User: The target is a DUF3575 domain-containing protein from Weeksellaceae, or possibly one domain of it: MKKPTLMICLLLYCTAFSQQNNQLEKSIFNIQAGFVGAWINNELRLANKLALRTEVGIEPAWSVGNGSIWHPNIRIEPRFYYNLNKRAEKGLKTSNNSGNFFGIAFNYRPETVLFSNNENLKGIESFSIVPKWAIRRSFSKNFNYEAGAGLGFRHETDYGNYAESDLHLRIGYTF

The starting binder is an antibody Fv: VH: QVQLVQSGAEVKKPGASVKVSCETSGYDFDPLHSSWVRQAPGHGLEWMGWINFEFGETNYAQKLQGRVTMTTDTSTSTAYMELRSLRSDDTAVYYCARRVSHVYNTEYWGQGTLVTVSS VL: DIQMTQSPSSVSASVGDRVTITCRASQGISSYLAWFQHKPGKAPKLLIYATDVLESGVPSRFSGSGSGTDFTLTISSLQPEDFATYYCQQYRRSPRTFGQGTRLEIK

Modelled complex:
């Protein structure tokens, strides 16, 4: 059926639904830079309010007086966006997963060193689980920022367990 | 620069206990992990275990399980190693080593503490 | 546990000689191998880590090589202060284990 009126109505319905969208995007891709690190990621909708963020990035680590290294981080982070309906009711943007969320970050950091300013430094293999709270906002058509904090645990191979804090501050571009 | 200062030499009888301390001299930013190594006369270096300053987690060499206790005092950046039920073959120089960085290593060593076990 | 085997157990040499000490791991340790120098009454001194990286302040006459399971410490021209016992240590996995040591003596 190729009636111009029906297509226009469908488009208007889709745009109206999008403006009042209280659902997560089906899939979004971002490049983000943070206070610490740079990331490429995808966020896939798993359920009405539940998304799965999968990231690959590089993070700095440093030793006072000894310099710094940059090493990879592979992160998987389920995110529960709890306030999309409330934001939609207030006329606030919800598209591009603009909302508040609770997440649990699962990080794997291999001992690989990508860049170093002191060859004496070595990455330490670790795995961590970091619950966090954060907000995600869009401030233009394709730009976003995320801000939040988390506290969890990091297991370092051969060294045991440590507390890990996450100051989540990012600005990025959504494709 | 981190320097580690251990407690002085001790002479003990079999069956007694010894507690060796390892304290940071000078500036210590972030003590993370302390390991202990000993060397008996005529023998090589033997790893004894480690303690993690963050949560006090320990990992002991299998042959020392049940006889060794490692503890920390984070306010003074001091690690302790206590060895109980001493035997003559526990006569050795006891060294501590300290990791002070999440990035690398246990490069800082104490001067050693001679413990002599004799009847 | 990863066993570390050093060879030889002792070496007699003169000042100016070249000395080579080998270390073999019972399983792969990648490049996580360190060399220590130990003199009686003093703490072990780290010479080399990551197989071939000299610790700060260590003379360039010391060098390391190897990978996987087979590693070598070389002293290119012995000095009087180099007479000591040398140990390799793997730090790939806990427990960190040492070789049995190589005693370097004056001939």
């Amino acid at each position: 059926m190729k009636k111009p009126t029906l297509m226009i109505c469908l488009l208007l319905y889709c745009t109206a639904f999008s403006q009042q969208n209280n659902q997560l995007e089906k899939s979004i891709f971002n490049i983000q830079a943070g206070f610490v690190g740079a990331w490429i990621n995808n966020e896939l909708r798993l359920a009405n309010k539940l998304a799965l963020r999968t990231e690959v990035g590089i993070e700095p680590a440093w030793s006072v007086g000894n310099g710094s290294i940059w090493h990879p981080n592979i992160r998987i982070e389920p995110r529960f966006y709890y306030n999309l309906n409330k934001r939609a009711e207030k006329g606030l943007k919800t598209s591009n997963n603009s909302g508040n969320f609770f997440g649990i970050a699962f990080n794997y950091r291999p001992e690989t060193v990508l860049f170093s300013n002191n060859e004496n430094l070595k990455g330490i293999e670790s795995f961590s689980i970091v619950p966090k709270w954060a907000i995600r906002r869009s401030f233009s058509k394709n730009f976003n920022y995320e801000a939040g904090a988390g506290l969890g645990f990091r297991h370092e191979t051969d060294y045991g367990n440590y507390a890990e804090s996450d100051l989540h501050l990012r600005i990025g571009y959504t494709f | 620069q981190v320097q580690l200062v251990q407690s002085g030499a001790e002479v003990k009888k079999p069956g007694a206990s010894v507690k060796v301390s390892c304290e940071t001299s000078g500036y210590d930013f972030d003590p993370l992990h302390s390991s202990w190594v000993r060397q008996a006369p005529g023998h090589g270096l033997e790893w004894m275990g480690w303690i993690n300053f963050e949560f006090g987690e320990t990992n002991y060499a299998q042959k020392l399980q049940g006889r060794v206790t490692m503890t920390t005092d984070t306010s003074t950046s001091t690690a302790y190693m206590e060895l109980r039920s001493l035997r003559s073959d526990d006569t050795a120089v006891y060294y501590c080593a300290r990791r002070v960085s999440h990035v690398y290593n246990t490069e800082y060593w104490g001067q050693g503490t001679l413990v002599t076990v004799s009847s | 546990d990863i066993q570390m085997t050093q060879s030889p157990s002792s070496v007699s040499a003169s000042v100016g000689d070249r000395v080579t000490i080998t270390c073999r791991a019972s399983q792969g340790i990648s490049s996580y191998l360190a060399w220590f120098q130990h003199k009686p009454g003093k703490a072990p001194k780290l010479l080399i880590y990551a197989t071939d990286v000299l610790e700060s302040g260590v003379p360039s006459r010391f060098s390391g090589s190897g990978s996987g399971t087979d590693f070598t410490l070389t002293i290119s021209s012995l000095q009087p202060e180099d007479f000591a016992t040398y140990y390799c240590q793997q730090y790939r996995r806990s427990p960190r284990t040492f070789g049995q040591g190589t005693r370097l003596e004056i001939k």

Where does it sit?

Model: Mainly on a stretch of strand and loop from target F153 to A163. Heavy CDR-H1 and CDR-H2 gather around target Y159 and Y162, while CDR-H3 reaches target E156, S63 and L121. The light chain meets target E111, K122 and D158. Binder residues are marked heavy or light and numbered sequentially along each chain. Structures and binding changes alike come from a model's assessment of each variant's interface, not from measurement.

User: Does the light Y91R variant outperform the starting sequence at binding?

Model: No, they are predicted to perform alike. Light Y91 has no stable target contact, and the arginine only grazes target D158 and Y159, forming no salt bridge. The starting design remains the parent sequence.

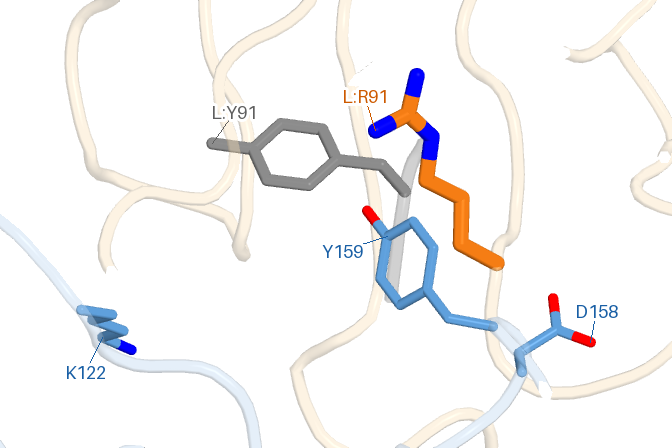
Light Y91R near target D158 and Y159, with the old side chain gray, the new one orange and target residues blue. The close-ups each come from a single predicted structure, whose polar contacts are dashed; some don't hold up in repeat predictions, and the text doesn't count them.

User: Is binding lower or higher after heavy F29L + light R93Y?

Model: Neither; predicted binding is essentially the same. Heavy position 29 makes no lasting contact with either side chain. Light R93's backbone hydrogen bond to target D158 disappears, apparently at little net cost. Neither substitution is kept.

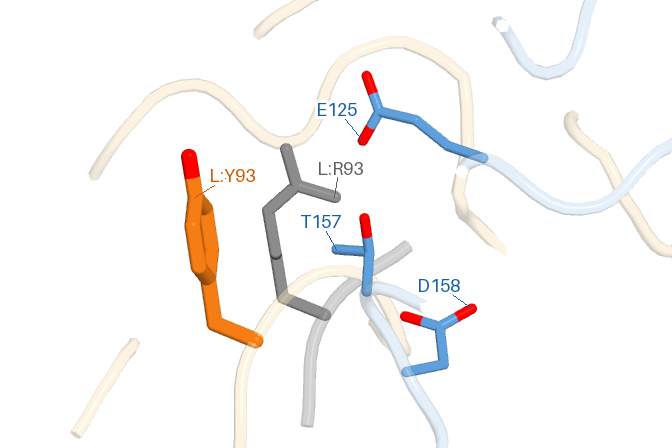
Light R93Y near target T157 and D158.

User: Is the heavy F55E variant a stronger binder?

Model: No, it is predicted to be far weaker. Heavy F55 lies against target F153, N161, Y162 and A163, and a charged carboxylate probably suits this largely nonpolar patch poorly. The variant cannot be placed reliably, so its new contacts are unknown. It is dropped.

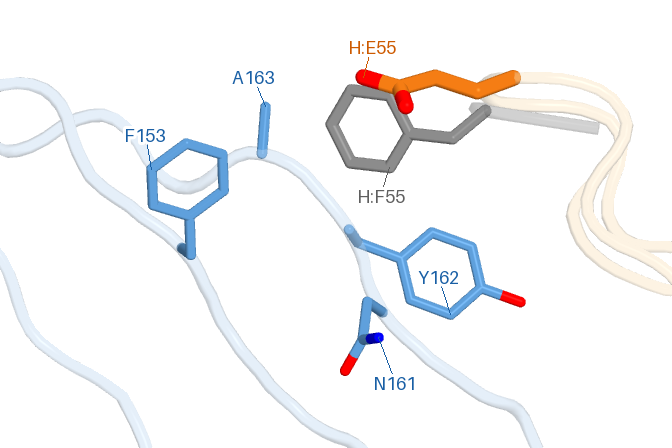
Heavy F55E with target F153, N161, Y162 and A163.

User: Evaluate the effect of heavy L32M on affinity.

Model: There is no discernible effect on predicted affinity. Methionine rests against target Y162 as leucine does, although the backbone hydrogen bond to that residue is lost. Either hydrophobic side chain seems adequate, and the parent sequence keeps leucine.

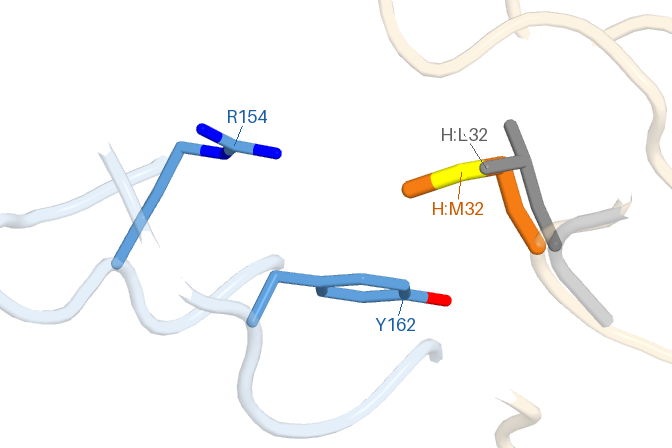
Heavy L32M beside target R154 and Y162.

User: Which direction does binding move with heavy S101D?

Model: Upward, in the prediction. Aspartate keeps serine's hydrogen bond to target S63 and also packs against it. Nearby, heavy V103 gains contact with target S63 and a backbone-to-backbone hydrogen bond with target K122. The carboxylate, a good partner for a hydroxyl, may seat CDR-H3 more snugly. This variant becomes the parent sequence.

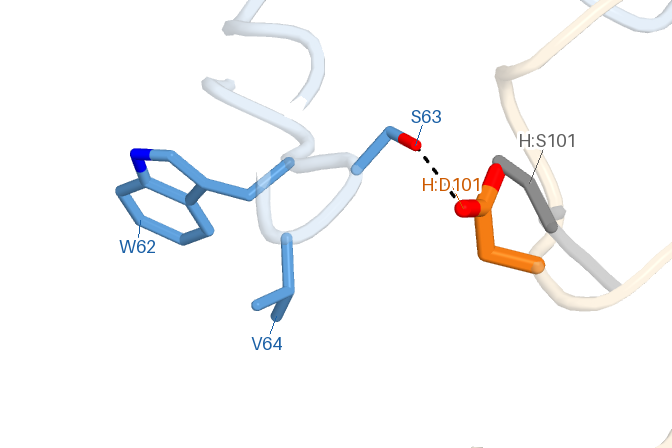
Heavy S101D beside target W62, S63 and V64.

User: What's the verdict on heavy N52H + light R93K?

Model: Unfavourable, with weaker predicted binding. Histidine preserves heavy N52's hydrogen bonds to the backbone of target Y159 and N161, but heavy W50 loses its packing against target Y159. Light R93 forms a salt bridge with target D158 in the current parent sequence, and lysine fails to hold it. Either substitution could be responsible, and neither is kept.

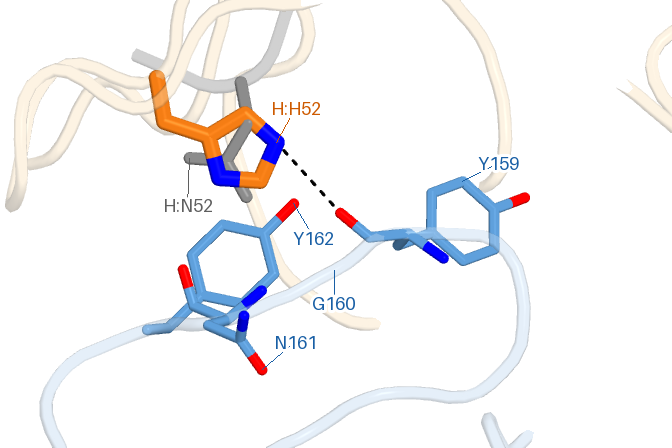
Heavy N52H with target Y159 through Y162.

User: Does heavy E54V + heavy Y108R outperform the parent sequence?

Model: No, it is predicted to underperform. Valine still touches target Y162 but cannot make glutamate's hydrogen bond to the backbone of target A163. Heavy position 108 has no stable contact either way, while heavy H102 loses its hold on target E156. These lost polar contacts may explain the decline, and the pair is dropped.

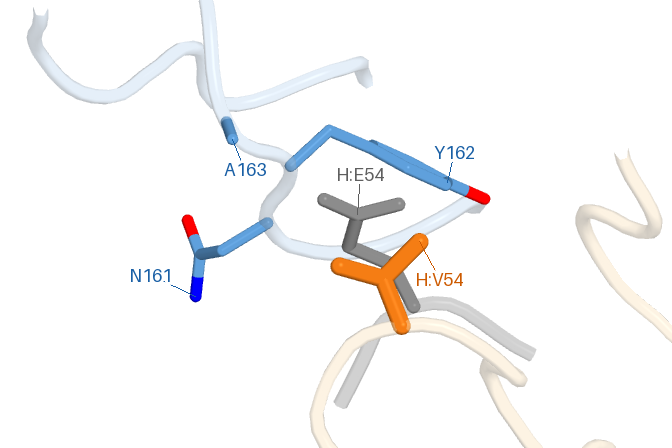
Heavy E54V near target N161, Y162 and A163.

User: Is binding lower or higher after heavy Y104H + heavy N105Y?

Model: Neither; modelled binding is about the same. Heavy position 104 stays against target L121 but trades target N66 and N120 for a hydrogen bond to S63. Heavy position 105 moves from target K122 to Y159. The loop seems to exchange comparable contacts, and the parent sequence stands.

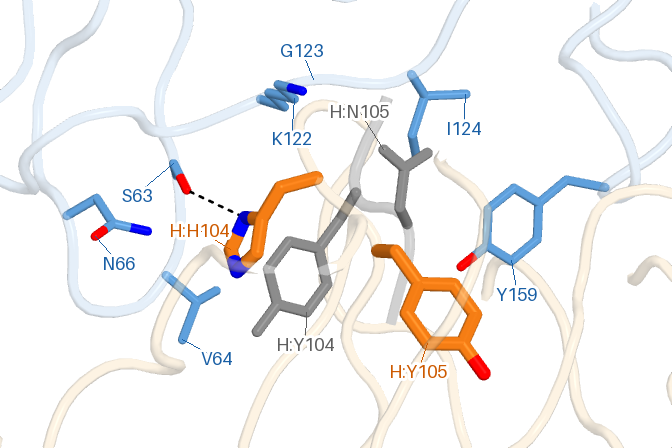
Heavy Y104H + heavy N105Y near target S63, K122 and Y159, with the old binder laid onto the new pose.

User: Is the heavy D101T variant a stronger binder?

Model: No, it is expected to be weaker. Threonine only brushes target S63, losing aspartate's hydrogen bond, and the backbone bond between heavy V103 and target K122 goes too. Since serine also bonds to target S63, threonine's branched shape may be the difficulty. Aspartate stays.

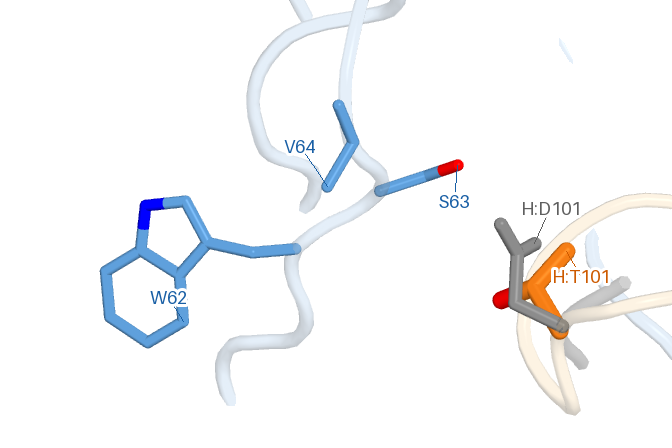
Heavy D101T beside target W62, S63 and V64.

User: Evaluate the effect of heavy L32S + heavy N52K on affinity.

Model: Predicted affinity decreases sharply. Serine gives up leucine's packing against target Y162. Lysine retains asparagine's bonds to the target backbone, but nearby heavy F55 loses contact with target F153. Poorer coverage of these aromatic residues is a plausible cause, though the substitutions' effects cannot be separated. Both are discarded.

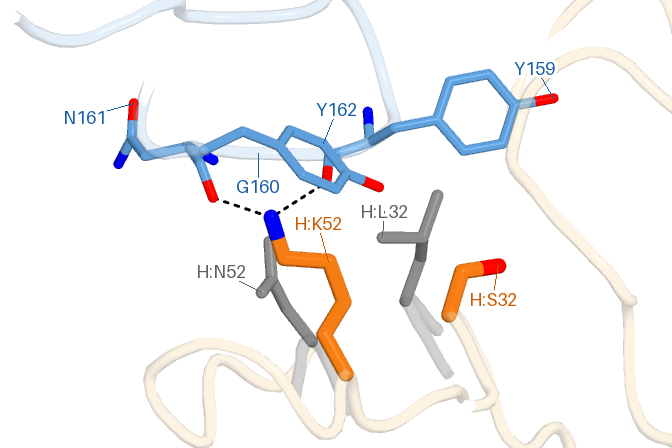
Heavy L32S + heavy N52K with target Y159 through Y162.

User: Which direction does binding move with heavy F55A?

Model: Steeply downward, as modelled. Where phenylalanine spans target F153, N161, Y162 and A163, alanine scarcely reaches N161. No charge is introduced here, which suggests that losing the ring is costly in itself. The parent sequence keeps phenylalanine.

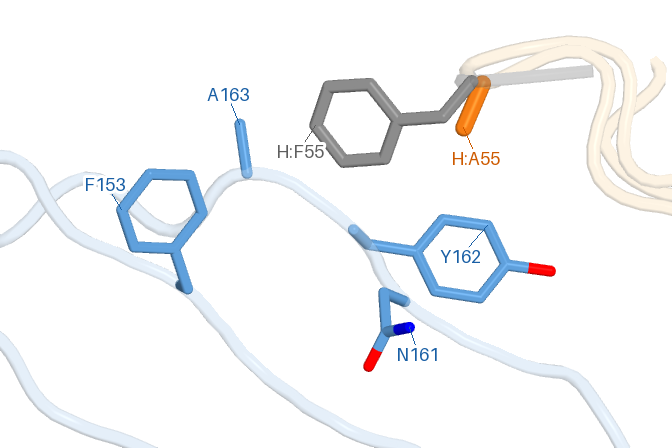
Heavy F55A with target F153, N161, Y162 and A163.

User: What's the verdict on heavy Y104H alone?

Model: Neutral; predicted binding is unchanged. Tyrosine contacts target N66, N120 and L121, whereas histidine settles against target K122 and I124, with a backbone bond to K122. This target loop appears to accept more than one arrangement. The substitution is not carried forward.

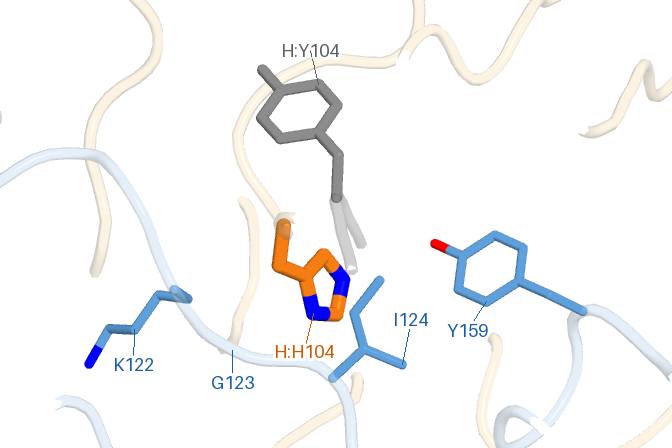
Heavy Y104H near target K122 and I124, with the old binder laid onto the new pose.

User: Does the heavy Y108G variant outperform the parent sequence?

Model: No, they perform alike in the prediction. Neither residue makes a lasting target contact, which probably explains why removing this ring matters so little. The parent sequence is unchanged.

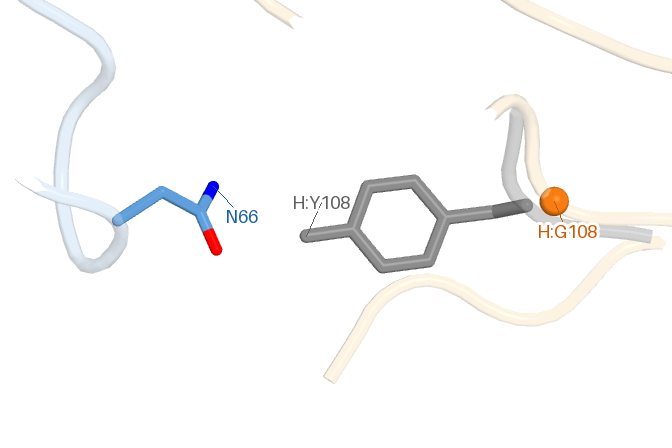
Heavy Y108G shown with target N66.

User: Is binding lower or higher after heavy H33V + heavy N52W?

Model: Much lower, by prediction. In the parent sequence, heavy H33 leans on target Y159, and heavy N52 bonds to the backbone of target Y159 and N161. Tryptophan may be too bulky there, or valine too short, but the variant has no dependable pose to show which. Neither is kept.

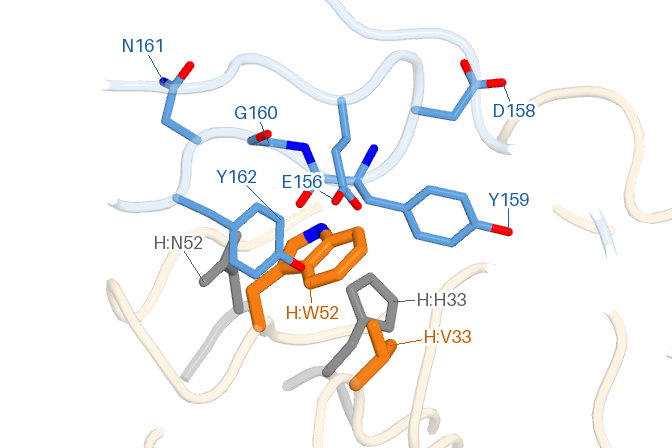
Heavy H33V + heavy N52W near target Y159, N161 and Y162, with the variant laid onto the earlier design's pose.

User: Is the heavy F55Y + light R93N variant a stronger binder?

Model: No, its computed binding is weaker. Tyrosine adds a hydrogen bond to the backbone of target A163 but loses phenylalanine's contact with target F153. Asparagine gives up light R93's salt bridge and hardly meets target D158. Either loss may outweigh the new bond, and the pair is dropped.

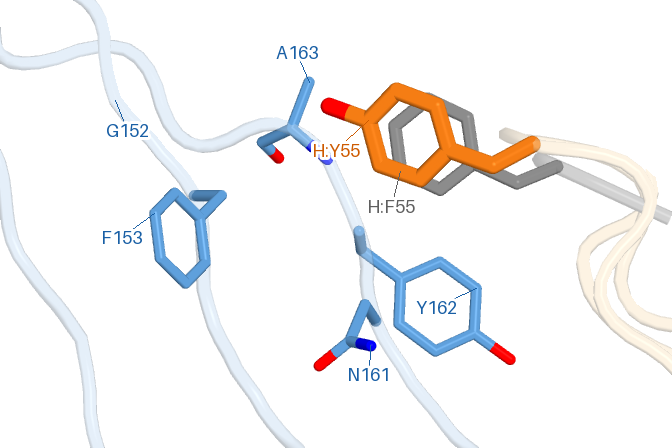
Heavy F55Y with target F153, N161, Y162 and A163.

User: Evaluate the effect of heavy H33Q + heavy V103L on affinity.

Model: Predicted affinity increases. Glutamine replaces histidine's packing against target Y159 with a hydrogen bond to its backbone. Leucine keeps valine's contacts with target A61, W62, S63, I69 and K122, perhaps filling the space better. Heavy W50 also gains a bond to the backbone of target D158, while heavy N52 loses its bond to target N161. Neither substitution can take sole credit, and both are carried forward.

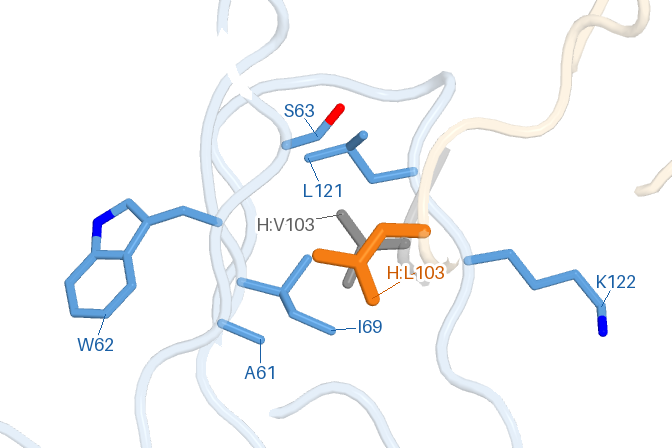
Heavy V103L among target A61, W62, S63, I69 and K122.

User: Which design is best overall?

Model: The one with heavy H33Q + heavy S101D + heavy V103L, which has a confidently modelled interface and is predicted to bind far better than the start: VH: QVQLVQSGAEVKKPGASVKVSCETSGYDFDPLQSSWVRQAPGHGLEWMGWINFEFGETNYAQKLQGRVTMTTDTSTSTAYMELRSLRSDDTAVYYCARRVDHLYNTEYWGQGTLVTVSS VL: DIQMTQSPSSVSASVGDRVTITCRASQGISSYLAWFQHKPGKAPKLLIYATDVLESGVPSRFSGSGSGTDFTLTISSLQPEDFATYYCQQYRRSPRTFGQGTRLEIK

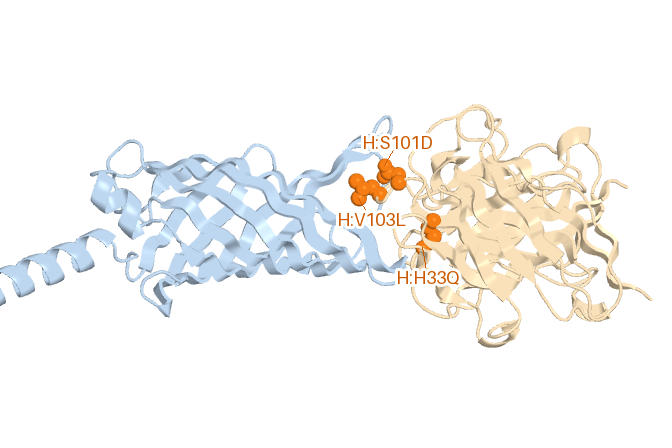
The whole final complex, with the target pale blue, the binder pale orange and side chains that differ from the start as orange spheres.

User: What does this target want from a binder?

Model: The predictions favour hydrophobic cover around target F153 and Y162, most clearly from phenylalanine at heavy 55, with leucine or methionine at heavy 32. Beside that patch, they favour polar side chains that bond to the target backbone: glutamine at heavy 33, asparagine at heavy 52 and glutamate at heavy 54, although that evidence comes from paired substitutions.

In CDR-H3, they favour aspartate at heavy 101 against target S63 and an aliphatic residue at heavy 103, where leucine is preferred in combination with heavy Q33. Heavy R99 and H102 engage target E156 but are untested. Arginine at light 93 seems worth keeping where it pairs with target D158.

The substitutions tried at heavy 104, heavy 108 alone and light 91 leave predicted binding about level. The predictions argue against removing the ring at heavy 55 or placing threonine at heavy 101 and, less certainly, against larger residues at heavy 52 or a small polar one at heavy 32.